The target is a PadR family transcriptional regulator from Actinomycetota, possibly one domain of the full protein.

Target sequence: MNERTAQIRKGVVELAVLGLLVGGERYGSEIVDELGGQPALALTAGTVYPLLARLLKAEMISSTWRESPVGPPRKYYELTPRAATPTRRCIRPG

Starting nanobody, numbered sequentially from its first residue: QVQLQESGGGLVQAGGSLRLSCAASGSTIIFETMGWYRQAPGKLRELVAAIDIEGDTKYADSVKGRFTISRDNAKNTVYLQMNSLKAEDTAVYYCNAMTWSSRKDEAYWGQGTQVTVSS

Backbone model:
């Protein structure tokens, strides 16, 4: 797997995560589960969580802790207004 | 079956420190979130601190700057370092954790460990 193939896969994974969030906020394990069911992406927690950290740092997404009635709170992720700006190439490795 | 076991509670003088530990046993389980709650007599159980799988944390305002939550994923253990303890921190402290599942959110709770802060 060369460097360019790895960059293309990273971009596809990033678009997939952002695409899910267009439909509303998600918590991290929900993202892993929804994308992990797509064999072509081969996504795992080990791939998704570091990506979420990069998107947070790049301010493409934001996170909120929400209470859970059955256990500890969960972190939910959503698109920022910056990520919704149509004239920017916002999907780039940070 | 996953079981959570707290340890480290006890009696301590105000201004002192305690470190709580909570180890999960049973099998290798990935927990999305782990946390600590506490319940004083006559009060509702309240969140003290939570930590996600990547180490990001959330604290109750009443403990910020005094308590530190951490986790060791290799040992499946969560810790609560409690410094500058006050009488108001007296409570039963419960460890909890939640597995991830798109449909079946299962939370596990420990039995609780008493922390008593004397003046």
């Amino acid at each position: 797997m060369n460097e360019r193939t790895a960059q293309i896969r990273k971009g596809v994974v990033e678009l997939a995560v952002l695409g899910l969030l267009v439909g509303g906020e998600r918590y991290g394990s929900e993202i892993v589960d929804e994308l992990g069911g797509q064999p072509a992406l081969a996504l795992t927690a080990g791939t998704v969580y570091p990506l979420l950290a990069r998107l947070l740092k790049a301010e493409m997404i934001s996170s909120t802790w929400r209470e859970s009635p059955v256990g500890p709170p969960r972190k939910y992720y959503e698109l920022t207004p910056r990520a919704a700006t149509p004239t920017r190439r916002c999907i780039r490795p940070g | 079956q996953v079981q959570l076991q707290e340890s480290g509670g006890g009696l301590v003088q105000a201004g002192g420190s305690l470190r709580l530990s909570c180890a999960a046993s049973g099998s290798t389980i990935i927990f999305e979130t782990m946390g600590w709650y506490r319940q004083a007599p006559g009060k509702l159980r309240e969140l003290v601190a939570a930590i996600d799988i990547e180490g990001d944390t959330k604290y109750a305002d009443s403990v910020k700057g005094r308590f530190t939550i951490s986790r060791d994923n290799a040992k499946n253990t969560v810790y609560l370092q409690m410094n500058s303890l006050k009488a108001e921190d007296t409570a039963v402290y419960y460890c909890n954790a939640m597995t991830w599942s798109s449909r079946k959110d299962e939370a596990y709770w420990g039995q609780g460990t008493q922390v008593t802060v004397s003046s």

Every structure and every effect on binding described here is computed from models, and none has been tested by experiment.

What happens if Ala50 in CDR2 of the starting nanobody becomes threonine, the swap A50T? The candidate is predicted to diminish binding, so the starting design stays the best design so far. Ala50 packs against Trp65 and Pro73 of the target. With threonine, the model finds no settled placement for the side chain, and those contacts can't be relied on. A likely reason is size: threonine is bulkier than alanine and may fit poorly in a spot that suits a small residue.

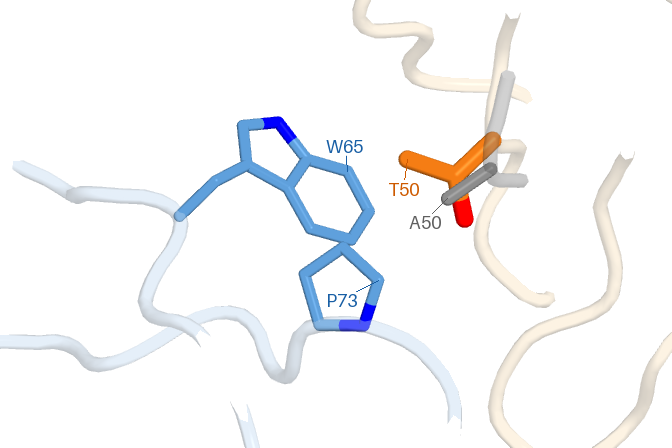
Close-up of A50T beside the target's Trp65 and Pro73, with the old side chain in gray, the new one in orange and the target's residues in blue. The close-ups each come from a single predicted structure, whose polar contacts are dashed; the text follows the consensus of the predictions, so the two can differ.

Trp100 sits in CDR3, against Ser29 and Asp33 of the target. What does the swap W100R do? It is predicted to boost binding, and Arg100 is carried forward in the best design so far. The arginine still packs on Ser29 and Asp33, adds Tyr27 and Glu30, and forms a salt bridge with Asp33. Its backbone also hydrogen-bonds to Ser29, while the backbones of the binder's Ser102 and Arg103 now hydrogen-bond to Asp33. The probable gain is charge: a positive side chain suits this acidic patch better than a neutral ring.

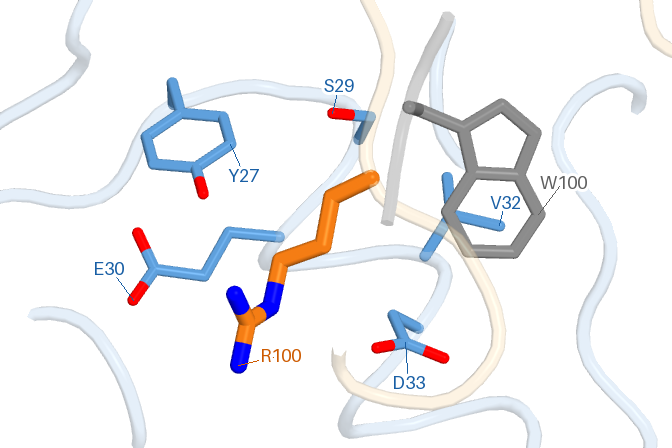
Close-up of W100R with the target's Tyr27, Ser29, Glu30, Val32 and Asp33.

Can a greasy side chain stand in for an acidic one at position 105 of CDR3? The candidate is D105L, and it is predicted to diminish binding by a large margin, so Asp105 stays. In the best design so far, Asp105 forms a salt bridge with the target's Arg74 and a hydrogen bond to Tyr27. Leu105 merely packs on Arg74. Nearby, the backbone hydrogen bonds from Arg100 to Ser29 and from Arg103 to Asp33 disappear too. The inference is simple: leucine has no charge to offer Arg74.

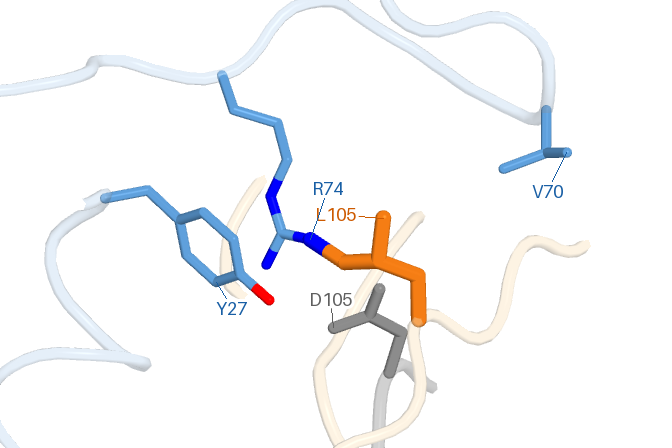
Close-up of D105L with the target's Tyr27, Val70 and Arg74.

Two neighbors in CDR2 change together next, as D56Q/T57D. Does the pair help? No: it is predicted to diminish binding, and neither swap is kept. Asp56 starts with a salt bridge to the target's Lys75 and both packing and a hydrogen bond at Trp65. Gln56 keeps only packing on Lys75. Residue 57 makes little contact with Trp65 either as threonine or as aspartate. Losing the negative charge opposite Lys75 is a reasonable explanation, though the two swaps can't be scored separately.

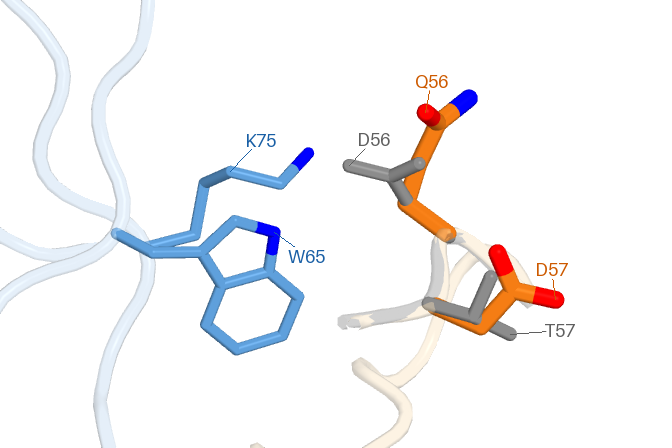
Close-up of D56Q/T57D with the target's Trp65 and Lys75.

In CDR1, what if an acid is added at position 30 while the one at position 32 is shortened, giving I30E/E32D? This candidate is predicted to diminish binding, and the best design so far is unchanged. Residue 30 has no steady target contact before or after. Glu32, by contrast, hydrogen-bonds to the backbone of Gly28 and Ser29 and to the Ser29 side chain; Asp32 keeps only the last of these. Arg100 also loses its packing on Tyr27 and Glu30 and its backbone hydrogen bond to Ser29. Aspartate's shorter reach may be part of the problem, but the swaps arrive together.

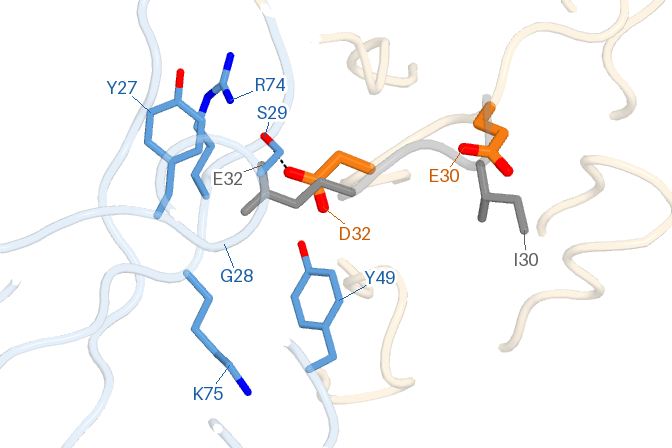
Close-up of I30E/E32D with the target's Tyr27, Gly28, Ser29, Tyr49, Arg74 and Lys75.

Now consider two CDR3 residues facing the target's Val70 region: what does M98L/A107S do? The pair is predicted to boost binding, and both swaps join Arg100 in the best design so far. Leu98 packs on the same residues as methionine did: Val70, Gly71, Pro72 and Arg74. Ser107 trades alanine's packing on Val70 for a hydrogen bond to that residue's backbone. Elsewhere, Glu32 gains a salt bridge with Arg74 and Lys58 gains packing on Pro73. Serine's hydroxyl, which alanine lacks, plausibly helps, but nothing here separates its share from leucine's.

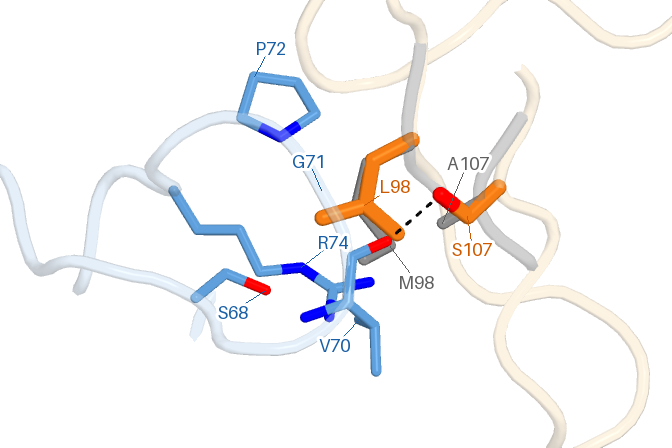
Close-up of M98L/A107S with the target's Ser68, Val70, Gly71, Pro72 and Arg74.

Would more hydrophobic surface in CDR1, plus an extra acid in CDR3, improve matters? The candidate T33L/S101E is predicted to diminish binding, so Thr33 and Ser101 remain. Thr33 packs on Trp65 and Pro72 and hydrogen-bonds to the backbone of Pro73. Leu33 packs more widely, reaching Pro73 and Arg74, but loses that hydrogen bond. Residue 101 stays at the fringe, near Asp33. The Glu32 salt bridge with Arg74 also goes, as does Ala50's packing on Trp65. Added greasy contact seems not to repay the lost polar ones, though Glu101 may contribute.

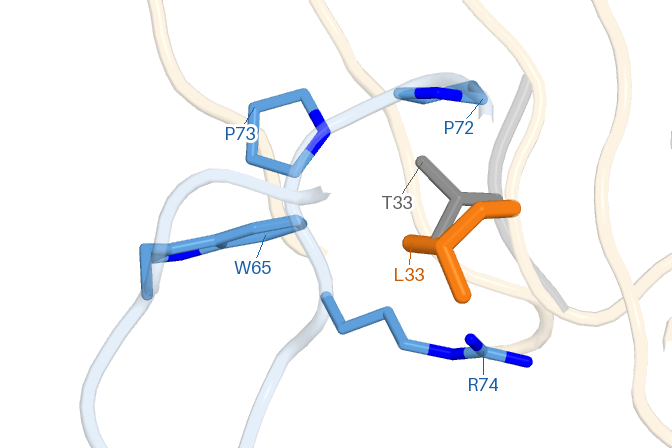
Close-up of T33L with the target's Trp65, Pro72, Pro73 and Arg74.

What if Asp56 in CDR2 loses its charge while Asp105 in CDR3 keeps its charge but grows longer, as in D56L/D105E? Binding is predicted to diminish greatly, and both aspartates stay. Before the swaps, Asp56 pairs with Lys75 and hydrogen-bonds to Trp65, while Asp105 pairs with Arg74 and packs on Val70. Afterward, the model places neither new side chain with confidence. Leucine cannot form the salt bridge with Lys75, which may explain some of the loss. Glutamate could still pair with Arg74 in principle, so its part in the result is unclear.

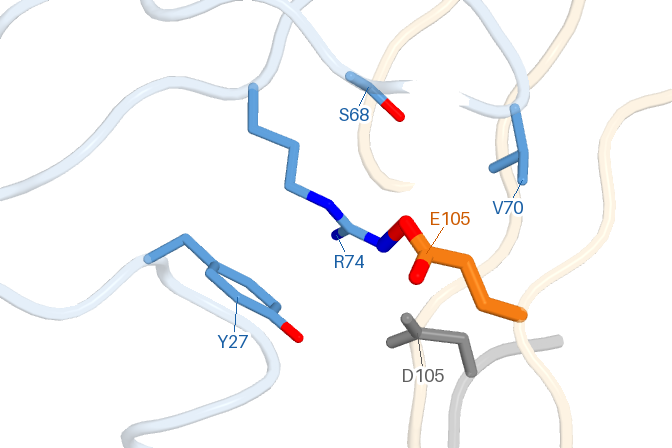
Close-up of D105E with the target's Tyr27, Ser68, Val70 and Arg74.

How much depends on the arginine at position 100? The swap R100T replaces it with a small, neutral side chain, and is predicted to diminish binding severely. Arg100 remains. It had packed on Tyr27, Ser29 and Glu30, paired with Asp33 and used its backbone to hydrogen-bond to Ser29. Thr100 only grazes Ser29 and Asp33. Leu98 also loses its packing on Val70 and Gly71. Threonine is both shorter and uncharged, so it probably can't replace what arginine does beside Asp33.

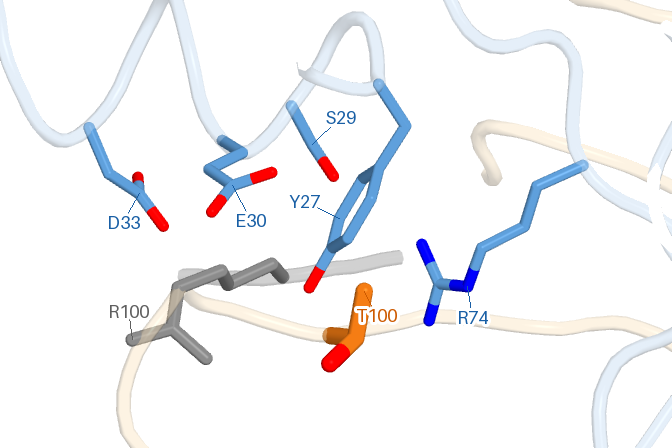
Close-up of R100T with the target's Tyr27, Ser29, Glu30, Asp33 and Arg74.

And if the charge at that position is reversed, with R100D? This candidate is also predicted to diminish binding, though less drastically than threonine, and the best design so far keeps Arg100. Asp100 packs on Ser29 but has no salt bridge with Asp33. The binder's Ser101 partly fills the gap, with new hydrogen bonds to Ser29 and Asp33. Against that, Arg103 loses its backbone hydrogen bond to Asp33, and Asp105 loses packing on Val70. A negative side chain facing the target's own acids is a likely handicap.

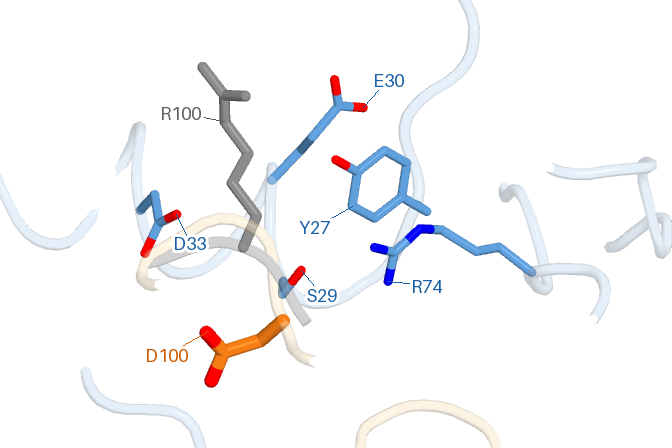
Close-up of R100D with the target's Tyr27, Ser29, Glu30, Asp33 and Arg74.

Glu32 in CDR1 can also be shortened on its own. What does E32D do without a partner swap? It is predicted to diminish binding by a large margin, so glutamate stays. Asp32 retains the salt bridge with Arg74 and the hydrogen bond to the Ser29 side chain. It loses the hydrogen bonds to the backbone of Gly28 and Ser29, along with packing on Tyr27 and Ser29. Both residues are acidic, so charge isn't the difference; the shorter side chain is the likelier cause. Nearby, Asp52 also loses its salt bridge with Lys75.

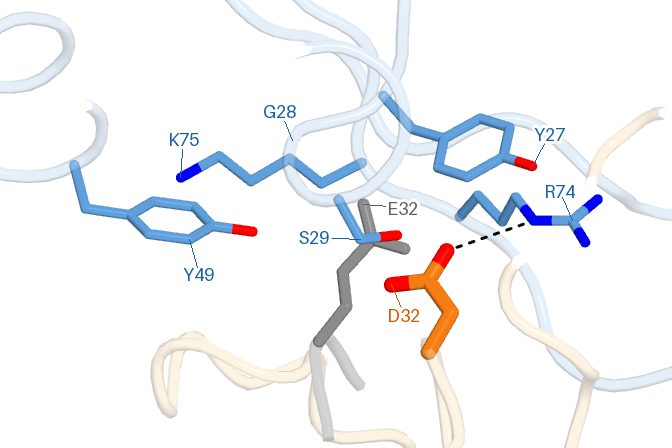
Close-up of E32D with the target's Tyr27, Gly28, Ser29, Tyr49, Arg74 and Lys75.

Do the side chains at positions 99 and 103 of CDR3 matter if they barely meet the target? T99G/R103G strips both away, and is predicted to diminish binding. Neither glycine is kept. Thr99 only brushes Ser29 and Arg74; Gly99 brushes Arg74 alone. Residue 103 hydrogen-bonds to Asp33 through its backbone, and does so still as glycine. The losses lie nearby: the backbone hydrogen bonds from Arg100 to Ser29 and from Ser102 to Asp33, and Leu98's packing on Gly71. Direct contacts at the swapped positions don't explain the result, and the two swaps remain entangled.

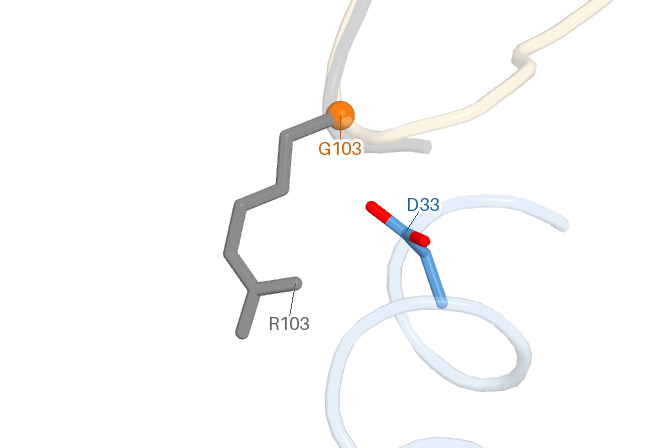
Close-up of R103G with the target's Asp33.

What about T28S/E54L, a mild change in CDR1 joined to an acid-to-leucine change in CDR2? Binding is predicted to stay about the same, and the best design so far is retained. Residue 28 has no steady target contact in either form. Glu54 packs on Tyr49; Leu54 does too, and adds Ala53. Meanwhile Asp56 loses its hydrogen bond to Trp65, and Leu98 loses packing on Val70 and Gly71. The modest gain may offset these losses, but the contacts don't settle it.

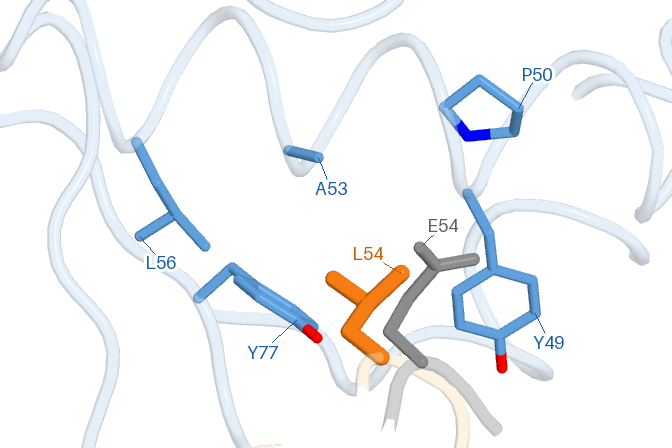
Close-up of E54L with the target's Tyr49, Pro50, Ala53, Leu56 and Tyr77.

Does it matter which positive residue occupies position 103 in CDR3? With R103K, predicted binding is essentially unchanged, and Arg103 stays in the best design so far. Both residues make the same contact, a backbone hydrogen bond to the target's Asp33. Since that bond doesn't use the side chain, and the positive charge is preserved, a neutral result makes sense.

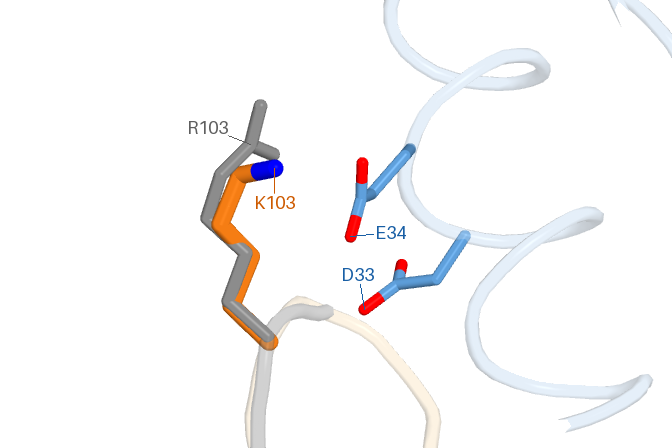
Close-up of R103K with the target's Asp33 and Glu34.

Trp65 and Pro73 of the target might seem to invite an aromatic partner. Does K58Y in CDR2 provide one? The candidate is predicted to diminish binding, and Lys58 is retained. Lysine packs on both Trp65 and Pro73, whereas Tyr58 packs on Trp65 only. The lost contact with Pro73 fits the direction of the result, but doesn't show why tyrosine fails to reach both.

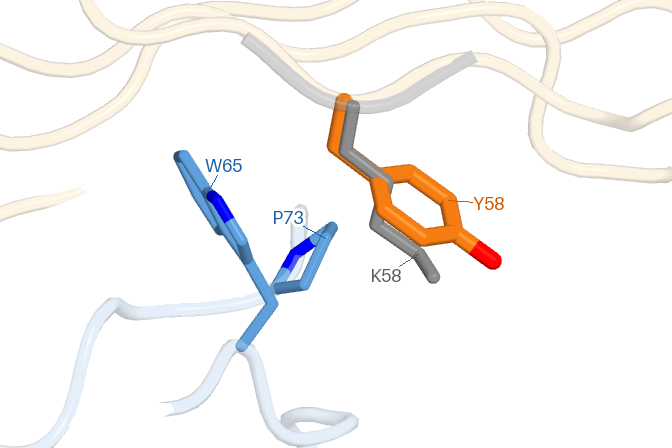
Close-up of K58Y with the target's Trp65 and Pro73.

Would an aromatic ring at position 100 work now that the surrounding CDR3 has changed? The candidate T99S/R100F is predicted to diminish binding by a wide margin, so Thr99 and Arg100 stay. Phe100 keeps packing on Ser29 but otherwise turns to Val32, Ala45 and Tyr49, abandoning Tyr27, Glu30 and the salt bridge with Asp33. Ser99 makes only marginal contact, much as threonine did. Phenylalanine's lack of charge probably hurts beside Asp33, although the companion swap prevents a clean verdict.

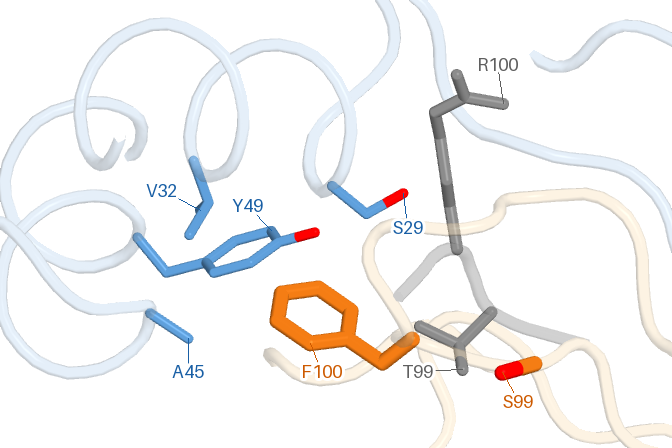
Close-up of T99S/R100F, with the old binder laid onto the new pose, and the target's Ser29, Val32, Ala45 and Tyr49.

What if both aspartates, at position 56 in CDR2 and position 105 in CDR3, become leucine? D56L/D105L is predicted to diminish binding greatly, and neither leucine is carried forward. The aspartates pair with Lys75 and Arg74 respectively, and Asp56 also hydrogen-bonds to Trp65. The model gives neither leucine a dependable position. Removing two negative charges that face two positive target residues is a likely cause, even if the share of each swap is unknown.

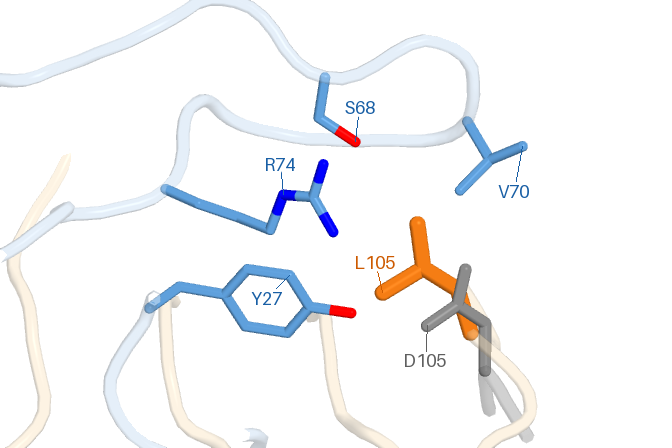
Close-up of D105L with the target's Tyr27, Ser68, Val70 and Arg74.

Can larger aromatic residues in CDR3 gain ground, using N96Y/S102Y? This candidate is predicted to diminish binding, leaving Asn96 and Ser102 in place. Asn96 packs on Gly71 and Pro72; Tyr96 keeps only Pro72. Residue 102 holds its backbone hydrogen bond to Asp33 in both forms. The binder's Trp109 gains packing on Pro72, but Thr33 loses its packing there and its hydrogen bond to the backbone of Pro73, and Ala50 loses Pro73. Tyrosine's bulk may disturb these neighbors, though the pair can't be untangled.

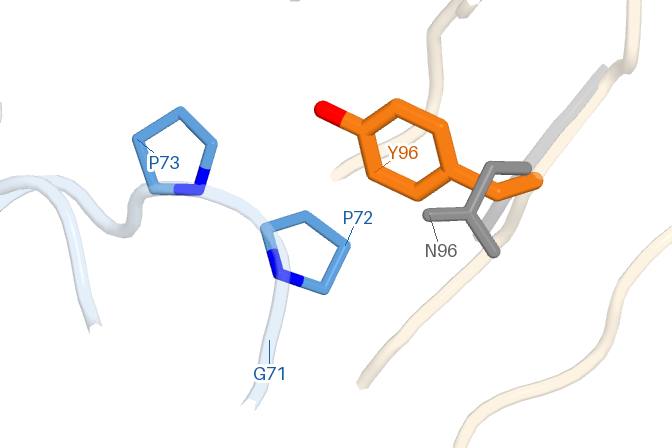
Close-up of N96Y with the target's Gly71, Pro72 and Pro73.

The overall best design carries W100R, M98L and A107S, and its predicted binding is far stronger than that of the starting nanobody. The modelled interface itself deserves only moderate confidence.

Final nanobody sequence: QVQLQESGGGLVQAGGSLRLSCAASGSTIIFETMGWYRQAPGKLRELVAAIDIEGDTKYADSVKGRFTISRDNAKNTVYLQMNSLKAEDTAVYYCNALTRSSRKDESYWGQGTQVTVSS

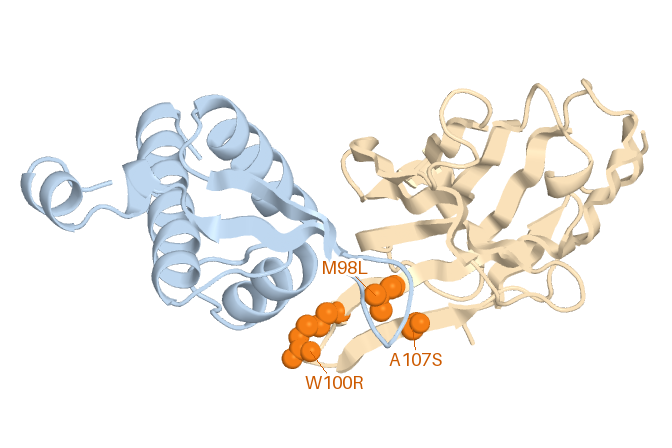
The whole final complex, with the target in pale blue, the binder in pale orange and the side chains that differ from the start as orange spheres.

What does this target want from a binder? The predictions favor matching its charges. Position 100 calls for a long, positive side chain beside Asp33: arginine outperforms tryptophan, threonine and aspartate there, and phenylalanine also fares badly in a paired swap. Position 105 favors aspartate opposite Arg74, with leucine alone clearly harmful. Aspartate at 56, opposite Lys75, looks valuable too, but every test of it includes another swap. Position 32 needs glutamate rather than aspartate: the right charge isn't enough without the right length.

Around Trp65 and the prolines, the predictions favor a compact Ala50 over threonine and Lys58 over tyrosine. Thr33 appears useful for combining packing with a hydrogen bond, though its replacement is tested only in company. Near Val70, Leu98 and Ser107 work well as a pair, without revealing which matters more. At position 103, arginine and lysine are interchangeable in the predictions.

The main things to avoid are uncharged or negative residues at 100, loss of the acid at 105, and a shortened acid at 32. Extra bulk or greasy surface is no safe substitute for these polar contacts.